Student: The target is a tetratricopeptide repeat protein from Hallella.

Target sequence: MTTSTNHGASASNAAHAYEPDLARSYNNLANLYRDTQRFTESEKMYKAALEIRKRLAEANPQAYEPVLADSYCNLAILYYDTQRFNESEDMYNAALAIRERLGIEQPR

Starting nanobody, numbered sequentially: QVQLVESGGGSVQAGGSLRLSCAASGYTERIFFTAWFRQAPGKGDERVAVIQSISGSTNYADSVKGRFTISQDNAKNTVYLQMNSLKPEDTALYYCASLSFDRSSQFQWNWGQGTQVTVSS

Predicted starting complex, target first:
Amino acid sequence: MTTSTNHGASASNAAHAYEPDLARSYNNLANLYRDTQRFTESEKMYKAALEIRKRLAEANPQAYEPVLADSYCNLAILYYDTQRFNESEDMYNAALAIRERLGIEQPR
Amino acid sequence: QVQLVESGGGSVQAGGSLRLSCAASGYTERIFFTAWFRQAPGKGDERVAVIQSISGSTNYADSVKGRFTISQDNAKNTVYLQMNSLKPEDTALYYCASLSFDRSSQFQWNWGQGTQVTVSS
């Protein structure tokens, strides 16, 4: 039984255990709103996911900055599609800065 | 979806100029922005310039400010990098990349193969 990893394996059950799943659910709902042209509701849900991911990335940047960049990308697309180009550019730049720092978007 | 082809590289003496081109084909109306990167021998990649496709807003690395200018000709689906006052430390493989999105609204990076720039003393 000594490999009863329960406390180790469930270390992610703290305040942050459900938040990644919640942010993903908000993102999925935002996609549905966007696809049905409910853009105000879509923005609200993307922003809810963004706020969760900002907190997660503040606590653990290496683990959560990738999904934070994804949230910035989602807003960049929404703002582009609704012709809010200055806001879209701000979101692009935030995502790009994170990804360049992490090396994820490096060429070849 | 989007293909990028660079051209305009070559060899030049220090103080000279070159103009690079990044020609895009495919779904070019779905491109958010285009960036020029360079990779010098034995060094990591550096983003040297970015242009926003719609607004035309630009951003530059400090190492090239005042010497390099990024621009676009949307009728030709081409982004340019004008490089003036070239220095030996500008020697690198230069390549463009663009950020676009597909039909399912997923981000896609598109990368060119690169064009070599060599600046001799």
């Amino acid at each position: 039984m000594t490999t009863s990893t329960n406390h180790g394996a469930s270390a992610s059950n703290a305040a942050h255990a459900y938040e990644p799943d919640l942010a993903r659910s908000y993102n999925n709902l935002a996609n549905l709103y966007r696809d049905t042209q409910r853009f105000t509701e879509s923005e609200k849900m993307y922003k809810a996911a963004l706020e969760i991911r900002k907190r997660l990335a503040e606590a653990n940047p290496q683990a959560y900055e990738p999904v934070l960049a994804d949230s910035y990308c989602n807003l960049a697309i929404l703002y582009y599609d609704t012709q809010r180009f200055n806001e879209s550019e701000d979101m692009y730049n935030a995502a790009l800065a994170i990804r360049e720092r992490l090396g994820i978007e490096q060429p070849r | 979806q989007v293909q990028l082809v660079e051209s305009g590289g070559g060899s030049v003496q220090a103080g000279g100029s070159l103009r690079l081109s990044c020609a895009a084909s495919g779904y070019t109306e779905r491109i958010f922005f285009t960036a020029w990167f360079r990779q010098a021998p034995g060094k990591g990649d550096e983003r040297v310039a970015v242009i926003q496709s719609i607004s035309g807003s630009t951003n530059y690395a400090d190492s090239v400010k005042g010497r390099f200018t990024i621009s676009q000709d949307n009728a030709k689906n081409t982004v340019y990098l004008q490089m003036n006052s070239l220095k030996p430390e500008d020697t690198a493989l230069y390549y463009c990349a663009s950020l676009s999105f597909d039909r399912s609204s997923q981000f896609q990076w598109n990368w060119g193969q690169g064009t070599q720039v060599t600046v001799s003393s």

Tutor: Every structure and binding outcome discussed here is computed rather than measured.

Student: What does p.Gln52Glu + p.Phe101Pro + p.Ser104Thr do to the nanobody?

Tutor: This mutant is disfavored by the calculation. In the parent, the best design so far, Gln52 in CDR2 lies against target Glu89 and Tyr92. In CDR3, Phe101 meets target Ile77 and Tyr80, while Ser104 has no steady partner. The mutant cannot be placed reliably. Glutamate might repel Glu89, but no single mutation can be blamed.

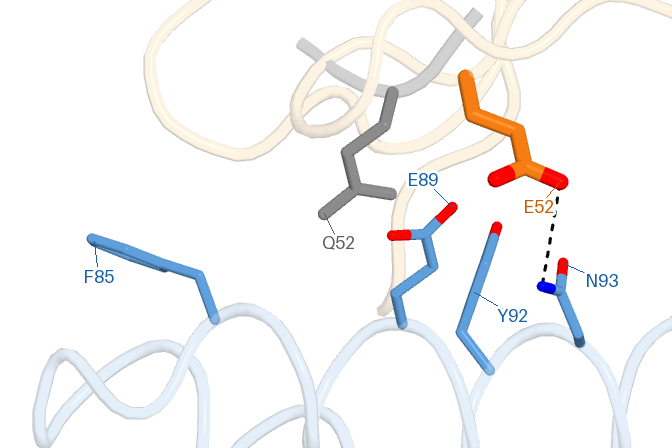
The p.Gln52Glu site, with the old side chain gray, the new one orange, and target Phe85, Glu89 and Tyr92 blue. Dashes in these pictures mark polar contacts in a single prediction; the discussion ignores those that don't recur across predictions.

Student: What about p.Trp109Asn?

Tutor: It is predicted to destabilize the complex. Trp109 in CDR3 rests on target Leu96 and Glu105. With asparagine, no dependable binding mode emerges, perhaps because a small amide cannot replace the broad indole ring.

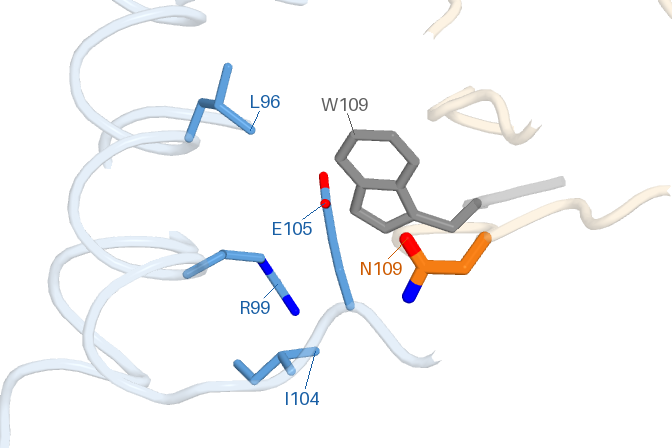
The p.Trp109Asn site with target Leu96, Arg99 and Glu105.

Student: And p.Phe32Trp, in CDR1?

Tutor: Predicted affinity is about unchanged, so the parent stays. Phe32 touches target Ala76, Ile77, Tyr80 and Tyr92, whereas tryptophan keeps only Ala76 and Tyr92. The nanobody shifts, gaining contacts elsewhere with target Tyr80, Pro107 and Asn74 and losing others with Leu96 and Gln106. These changes may cancel out.

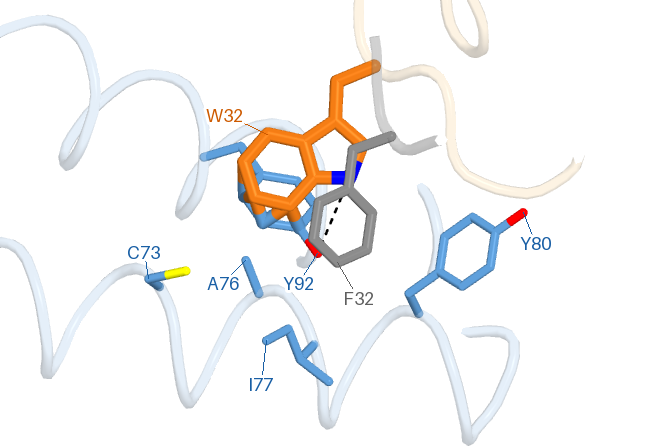
The p.Phe32Trp site with target Ala76, Ile77, Tyr80 and Tyr92.

Student: How does p.Phe32Leu + p.Phe101Pro + p.Trp109Leu fare?

Tutor: It is expected to reduce affinity. Three aromatic side chains go at once, two from around target Ile77 and Tyr80 and one from Leu96. Lost packing is a plausible cause, though the mutant's placement is uncertain.

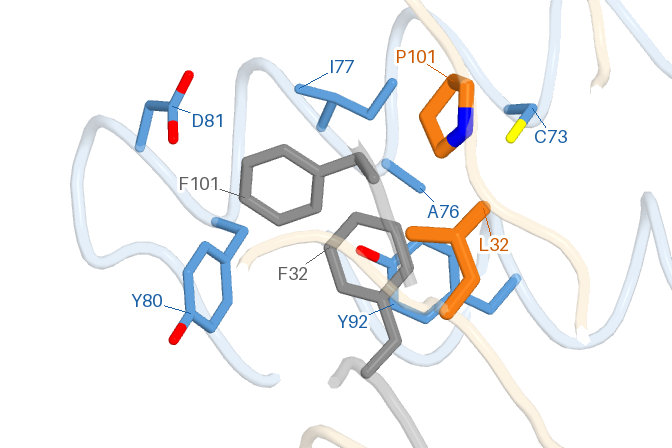
The p.Phe32Leu and p.Phe101Pro sites with target Ile77, Tyr80 and Tyr92.

Student: And p.Trp109Leu alone?

Tutor: The calculation disfavors it too, and finds no convincing arrangement. Leucine is hydrophobic, so that property alone seems insufficient beside target Leu96 and Glu105.

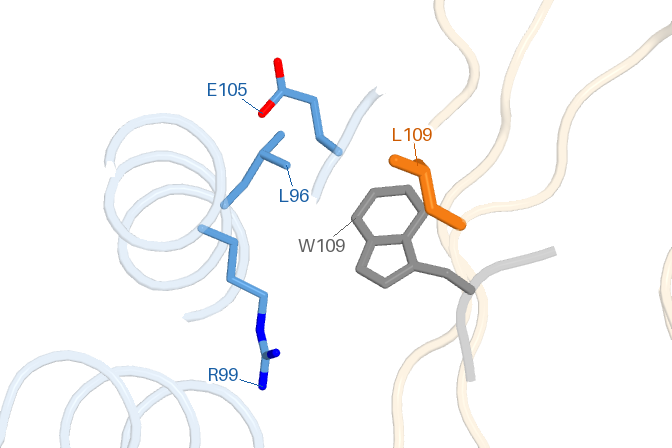
The p.Trp109Leu site with target Leu96, Arg99 and Glu105.

Student: What happens with p.Ile31Val + p.Gln52Phe + p.Trp109His?

Tutor: The combination is predicted to destabilize the complex. Binder Ile31 only grazes target Tyr80, but position 52 loses its amide beside target Glu89, and position 109 gets a smaller ring. The new contacts are unclear, and the effects cannot be separated.

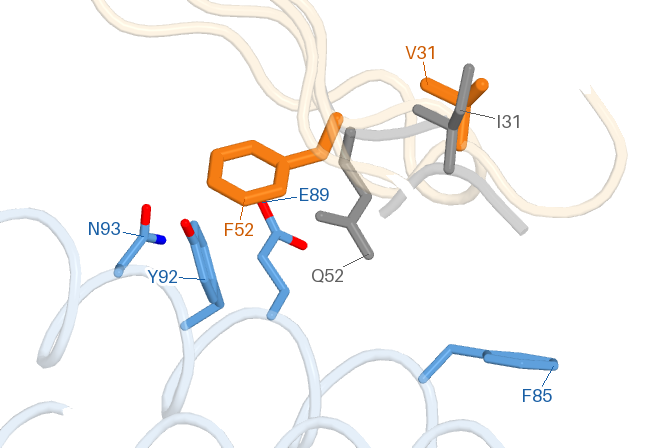
The p.Gln52Phe and p.Ile31Val sites with target Phe85, Glu89 and Tyr92.

Student: And p.Ile31Gly + p.Gln52Val + p.Ser55His?

Tutor: Reduced affinity is expected. Binder Ile31 and Ser55 just brush target Tyr80 and Glu89, respectively. Valine may fall short of the Glu89 and Tyr92 surface that Gln52 reaches, but there is no trustworthy structure to confirm that.

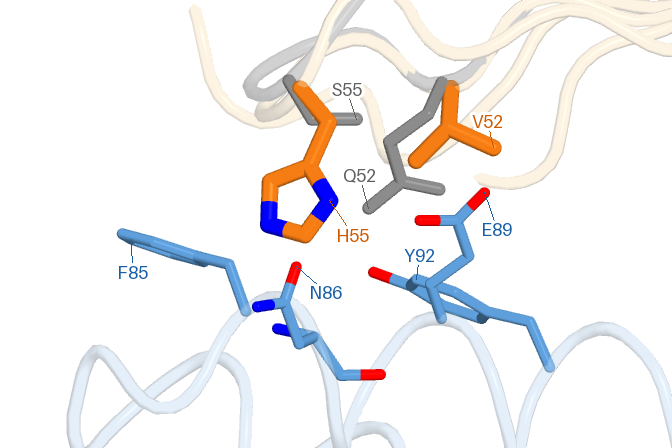
The p.Gln52Val and p.Ser55His sites, overlaid on the parent's pose, with target Phe85, Glu89 and Tyr92.

Student: What does p.Phe107Ile do in CDR3?

Tutor: The calculation is roughly indifferent. Phe107 contacts target Cys73, Ile77 and Tyr92. Isoleucine contacts Cys73 and Asn74, while the nanobody's framework Trp111 picks up target Ile104. A smaller hydrophobic residue seems tolerated, but the parent keeps phenylalanine.

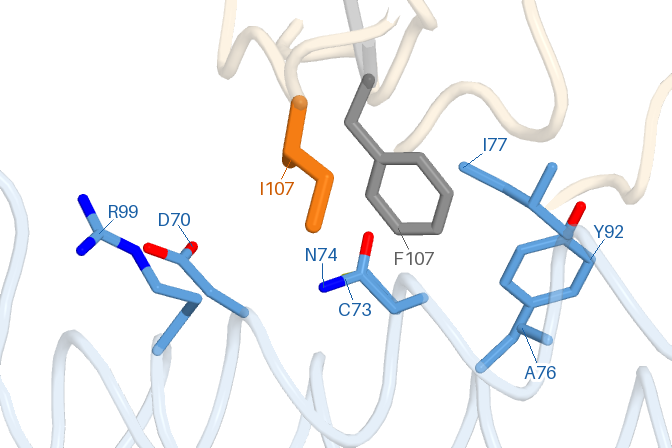
The p.Phe107Ile site with target Cys73, Asn74, Ile77 and Tyr92.

Student: How about p.Gln52Ile?

Tutor: It is disfavored by the calculation, which cannot settle on a bound orientation. A branched, nonpolar side chain probably suits target Glu89 and Tyr92 less well than glutamine's flexible, polar one.

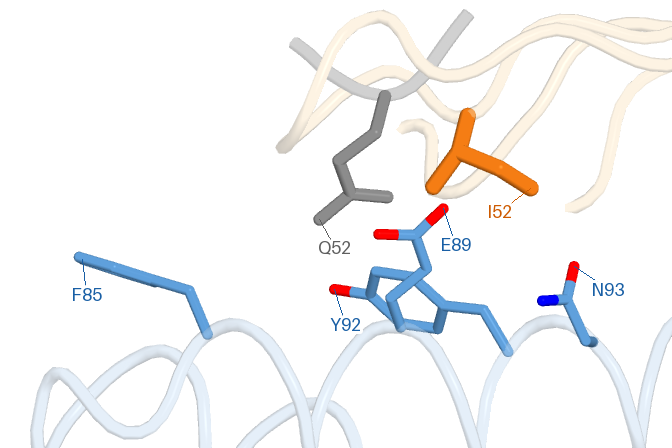
The p.Gln52Ile site with target Glu89 and Tyr92.

Student: And p.Gln52Asn?

Tutor: This is also expected to reduce affinity, and its geometry is unresolved. Asparagine keeps the amide but is one carbon shorter, suggesting that reach toward target Glu89 and Tyr92 matters alongside polarity.

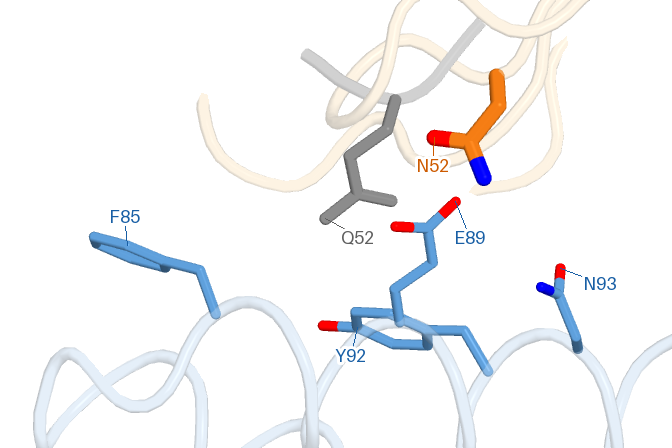
The p.Gln52Asn site with target Glu89 and Tyr92.

Student: What comes of p.Trp109Gln?

Tutor: It is predicted to destabilize the complex, leaving no reliable placement. Glutamine can donate a hydrogen bond, as tryptophan can, but presumably offers too little surface to target Leu96 and Glu105.

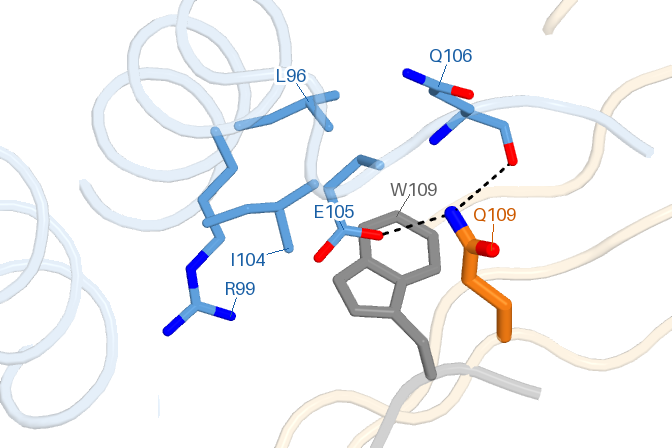
The p.Trp109Gln site with target Leu96, Glu105 and Gln106.

Student: What about p.Asp102Gly?

Tutor: It is strongly favored by the calculation and becomes the parent. Asp102 in CDR3 has no steady target contact, and glycine merely skims target Ile77, but the nanobody repositions. Its Phe37 gains target Pro107, Leu99 gains Leu96, and Phe101 gains Ala76. Meanwhile its Phe32 leaves target Ile77, Phe33 leaves Tyr92, and Trp109 leaves Leu96. The benefit looks indirect: added flexibility, or removal of the charge, may let the loop settle better.

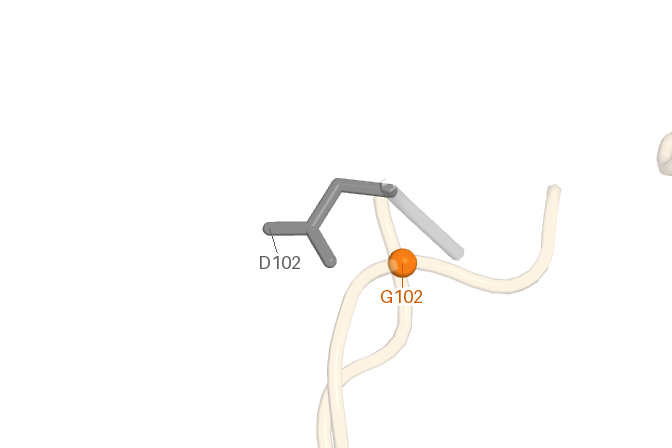
The p.Asp102Gly site, with no target residue near enough to draw.

Student: How does p.Gln52Met compare with this parent?

Tutor: It is expected to reduce affinity sharply. Methionine still lies against target Glu89 and Tyr92, but lacks the hydrogen bond that Gln52 now makes to Tyr92. Hydrogen bonds from the binder's Phe32 backbone to Tyr92 and from its Ser104 to target Asn74 also disappear, and packing around Tyr92 rearranges. Length without a polar tip appears inadequate.

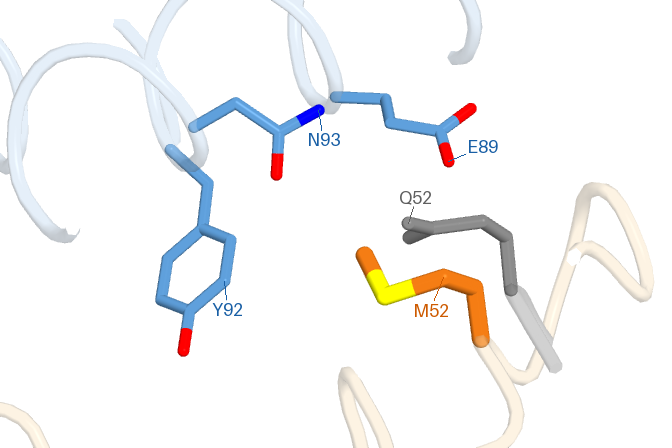
The p.Gln52Met site with target Glu89, Tyr92 and Asn93.

Student: And p.Trp109Phe?

Tutor: A large destabilization is predicted. In this parent, Trp109 hydrogen-bonds to target Glu105 and lies along the loop from Glu105 to Pro107. Phenylalanine is smaller and lacks the indole NH, which may explain why no credible complex emerges.

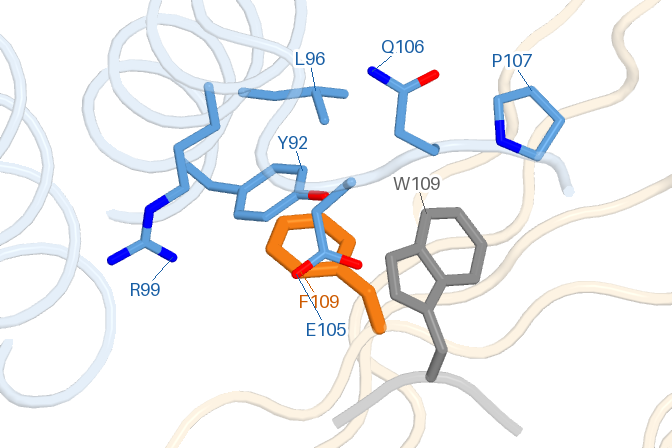
The p.Trp109Phe site with target Glu105, Gln106 and Pro107.

Student: What of p.Arg30Lys + p.Gln106Trp + p.Trp109Leu?

Tutor: The calculation strongly disfavors it, and its contacts cannot be assigned. In the parent, binder Arg30 forms a salt bridge with target Asp81, and binder Gln106 lightly touches target Cys73 and Ile77. Losing Trp109 from the target loop is a likely contributor, since p.Trp109Leu alone is disfavored in the earlier parent.

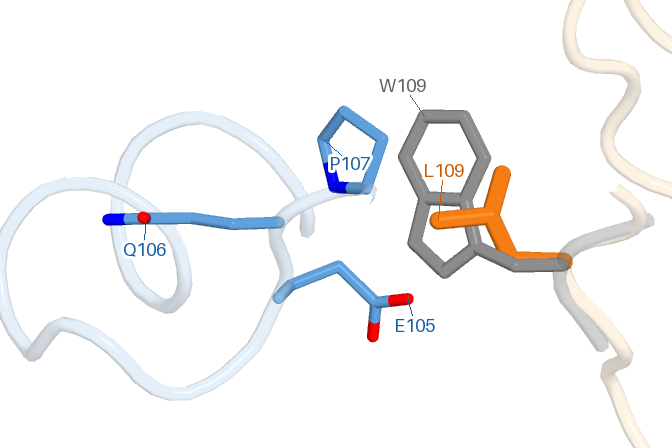
The p.Trp109Leu site, overlaid on the parent's pose, with target Glu105, Gln106 and Pro107.

Student: How does p.Phe101Trp fare?

Tutor: It is predicted to destabilize the complex greatly. Phe101 nestles among target Ala76, Ile77, Tyr80 and Tyr92, while tryptophan retains only Ile77. The nanobody shifts, losing Leu99's contact with target Leu96 and hydrogen bonds to target Asn74 and Arg99. The larger ring probably does not fit.

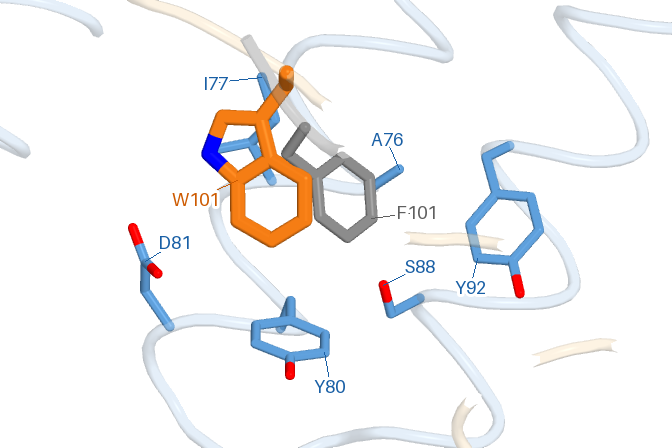
The p.Phe101Trp site with target Ala76, Ile77, Tyr80 and Tyr92.

Student: And p.Gln52Arg + p.Ile54Arg + p.Phe101Pro?

Tutor: This mutant is expected to enhance affinity and becomes the parent. Arg52 gives up target Tyr92 but forms a salt bridge with Glu89. Arg54 lies against target Tyr80 and Phe85, as isoleucine does. Pro101 keeps only target Ile77, while binder Phe32 gains Ala76 and Ile77, and binder Phe33 regains Tyr92. Hydrogen bonds from binder Ser55 to target Glu89 and binder Ser104 to target Asn74 are lost. The salt bridge and repacking may outweigh these losses, but no mutation can be credited alone. Pro101 also appears in two disfavored combinations, so its context may matter.

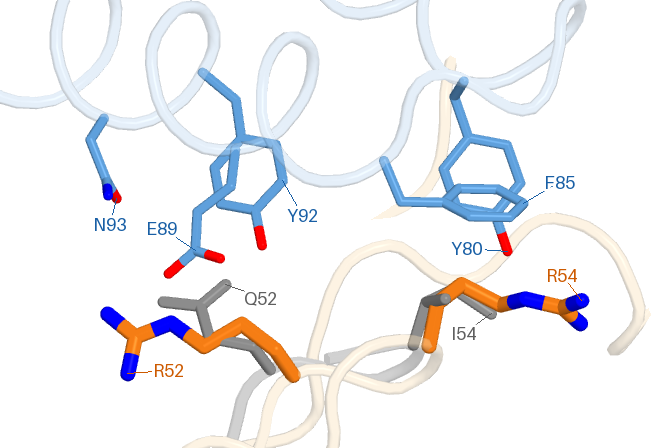
The p.Gln52Arg and p.Ile54Arg sites with target Tyr80, Phe85, Glu89 and Tyr92.

Student: Which design is best overall?

Tutor: The one carrying p.Gln52Arg + p.Ile54Arg + p.Phe101Pro + p.Asp102Gly, which the calculation strongly favors over the start.

Its sequence: QVQLVESGGGSVQAGGSLRLSCAASGYTERIFFTAWFRQAPGKGDERVAVIRSRSGSTNYADSVKGRFTISQDNAKNTVYLQMNSLKPEDTALYYCASLSPGRSSQFQWNWGQGTQVTVSS

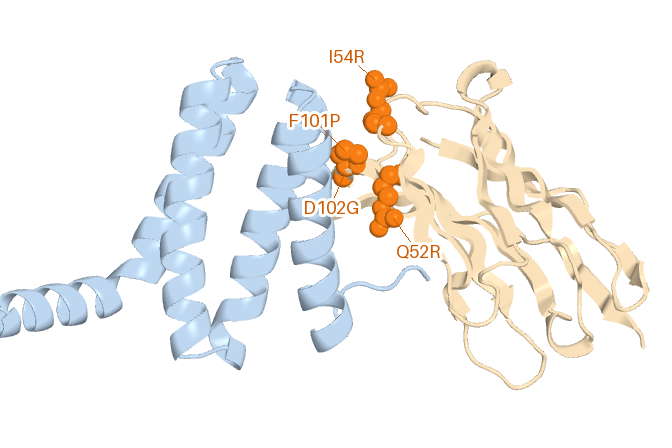
The whole final complex, with the target pale blue, the binder pale orange, and side chains that differ from the start as orange spheres.

Student: What does this target want from a binder?

Tutor: The predictions favor hydrophobic cover for the target's helical face around Ala76, Ile77, Tyr80, Tyr92 and Leu96, supplied by binder Phe32, Phe33, Leu99, Pro101 and Phe107. They favor tryptophan at binder position 109, hydrogen-bonding to target Glu105 and joining framework Phe37 and Trp111 around target Pro107.

At binder position 52, they prefer a long hydrogen-bond donor: glutamine or, with its accompanying mutations, arginine facing target Glu89. Binder Arg30 pairs with target Asp81, Arg54 covers target Tyr80 and Phe85, and glycine is much preferred to aspartate at binder position 102.

The predictions argue against replacing the nanobody's Trp109, putting a short or nonpolar side chain at 52, or enlarging 101 to tryptophan.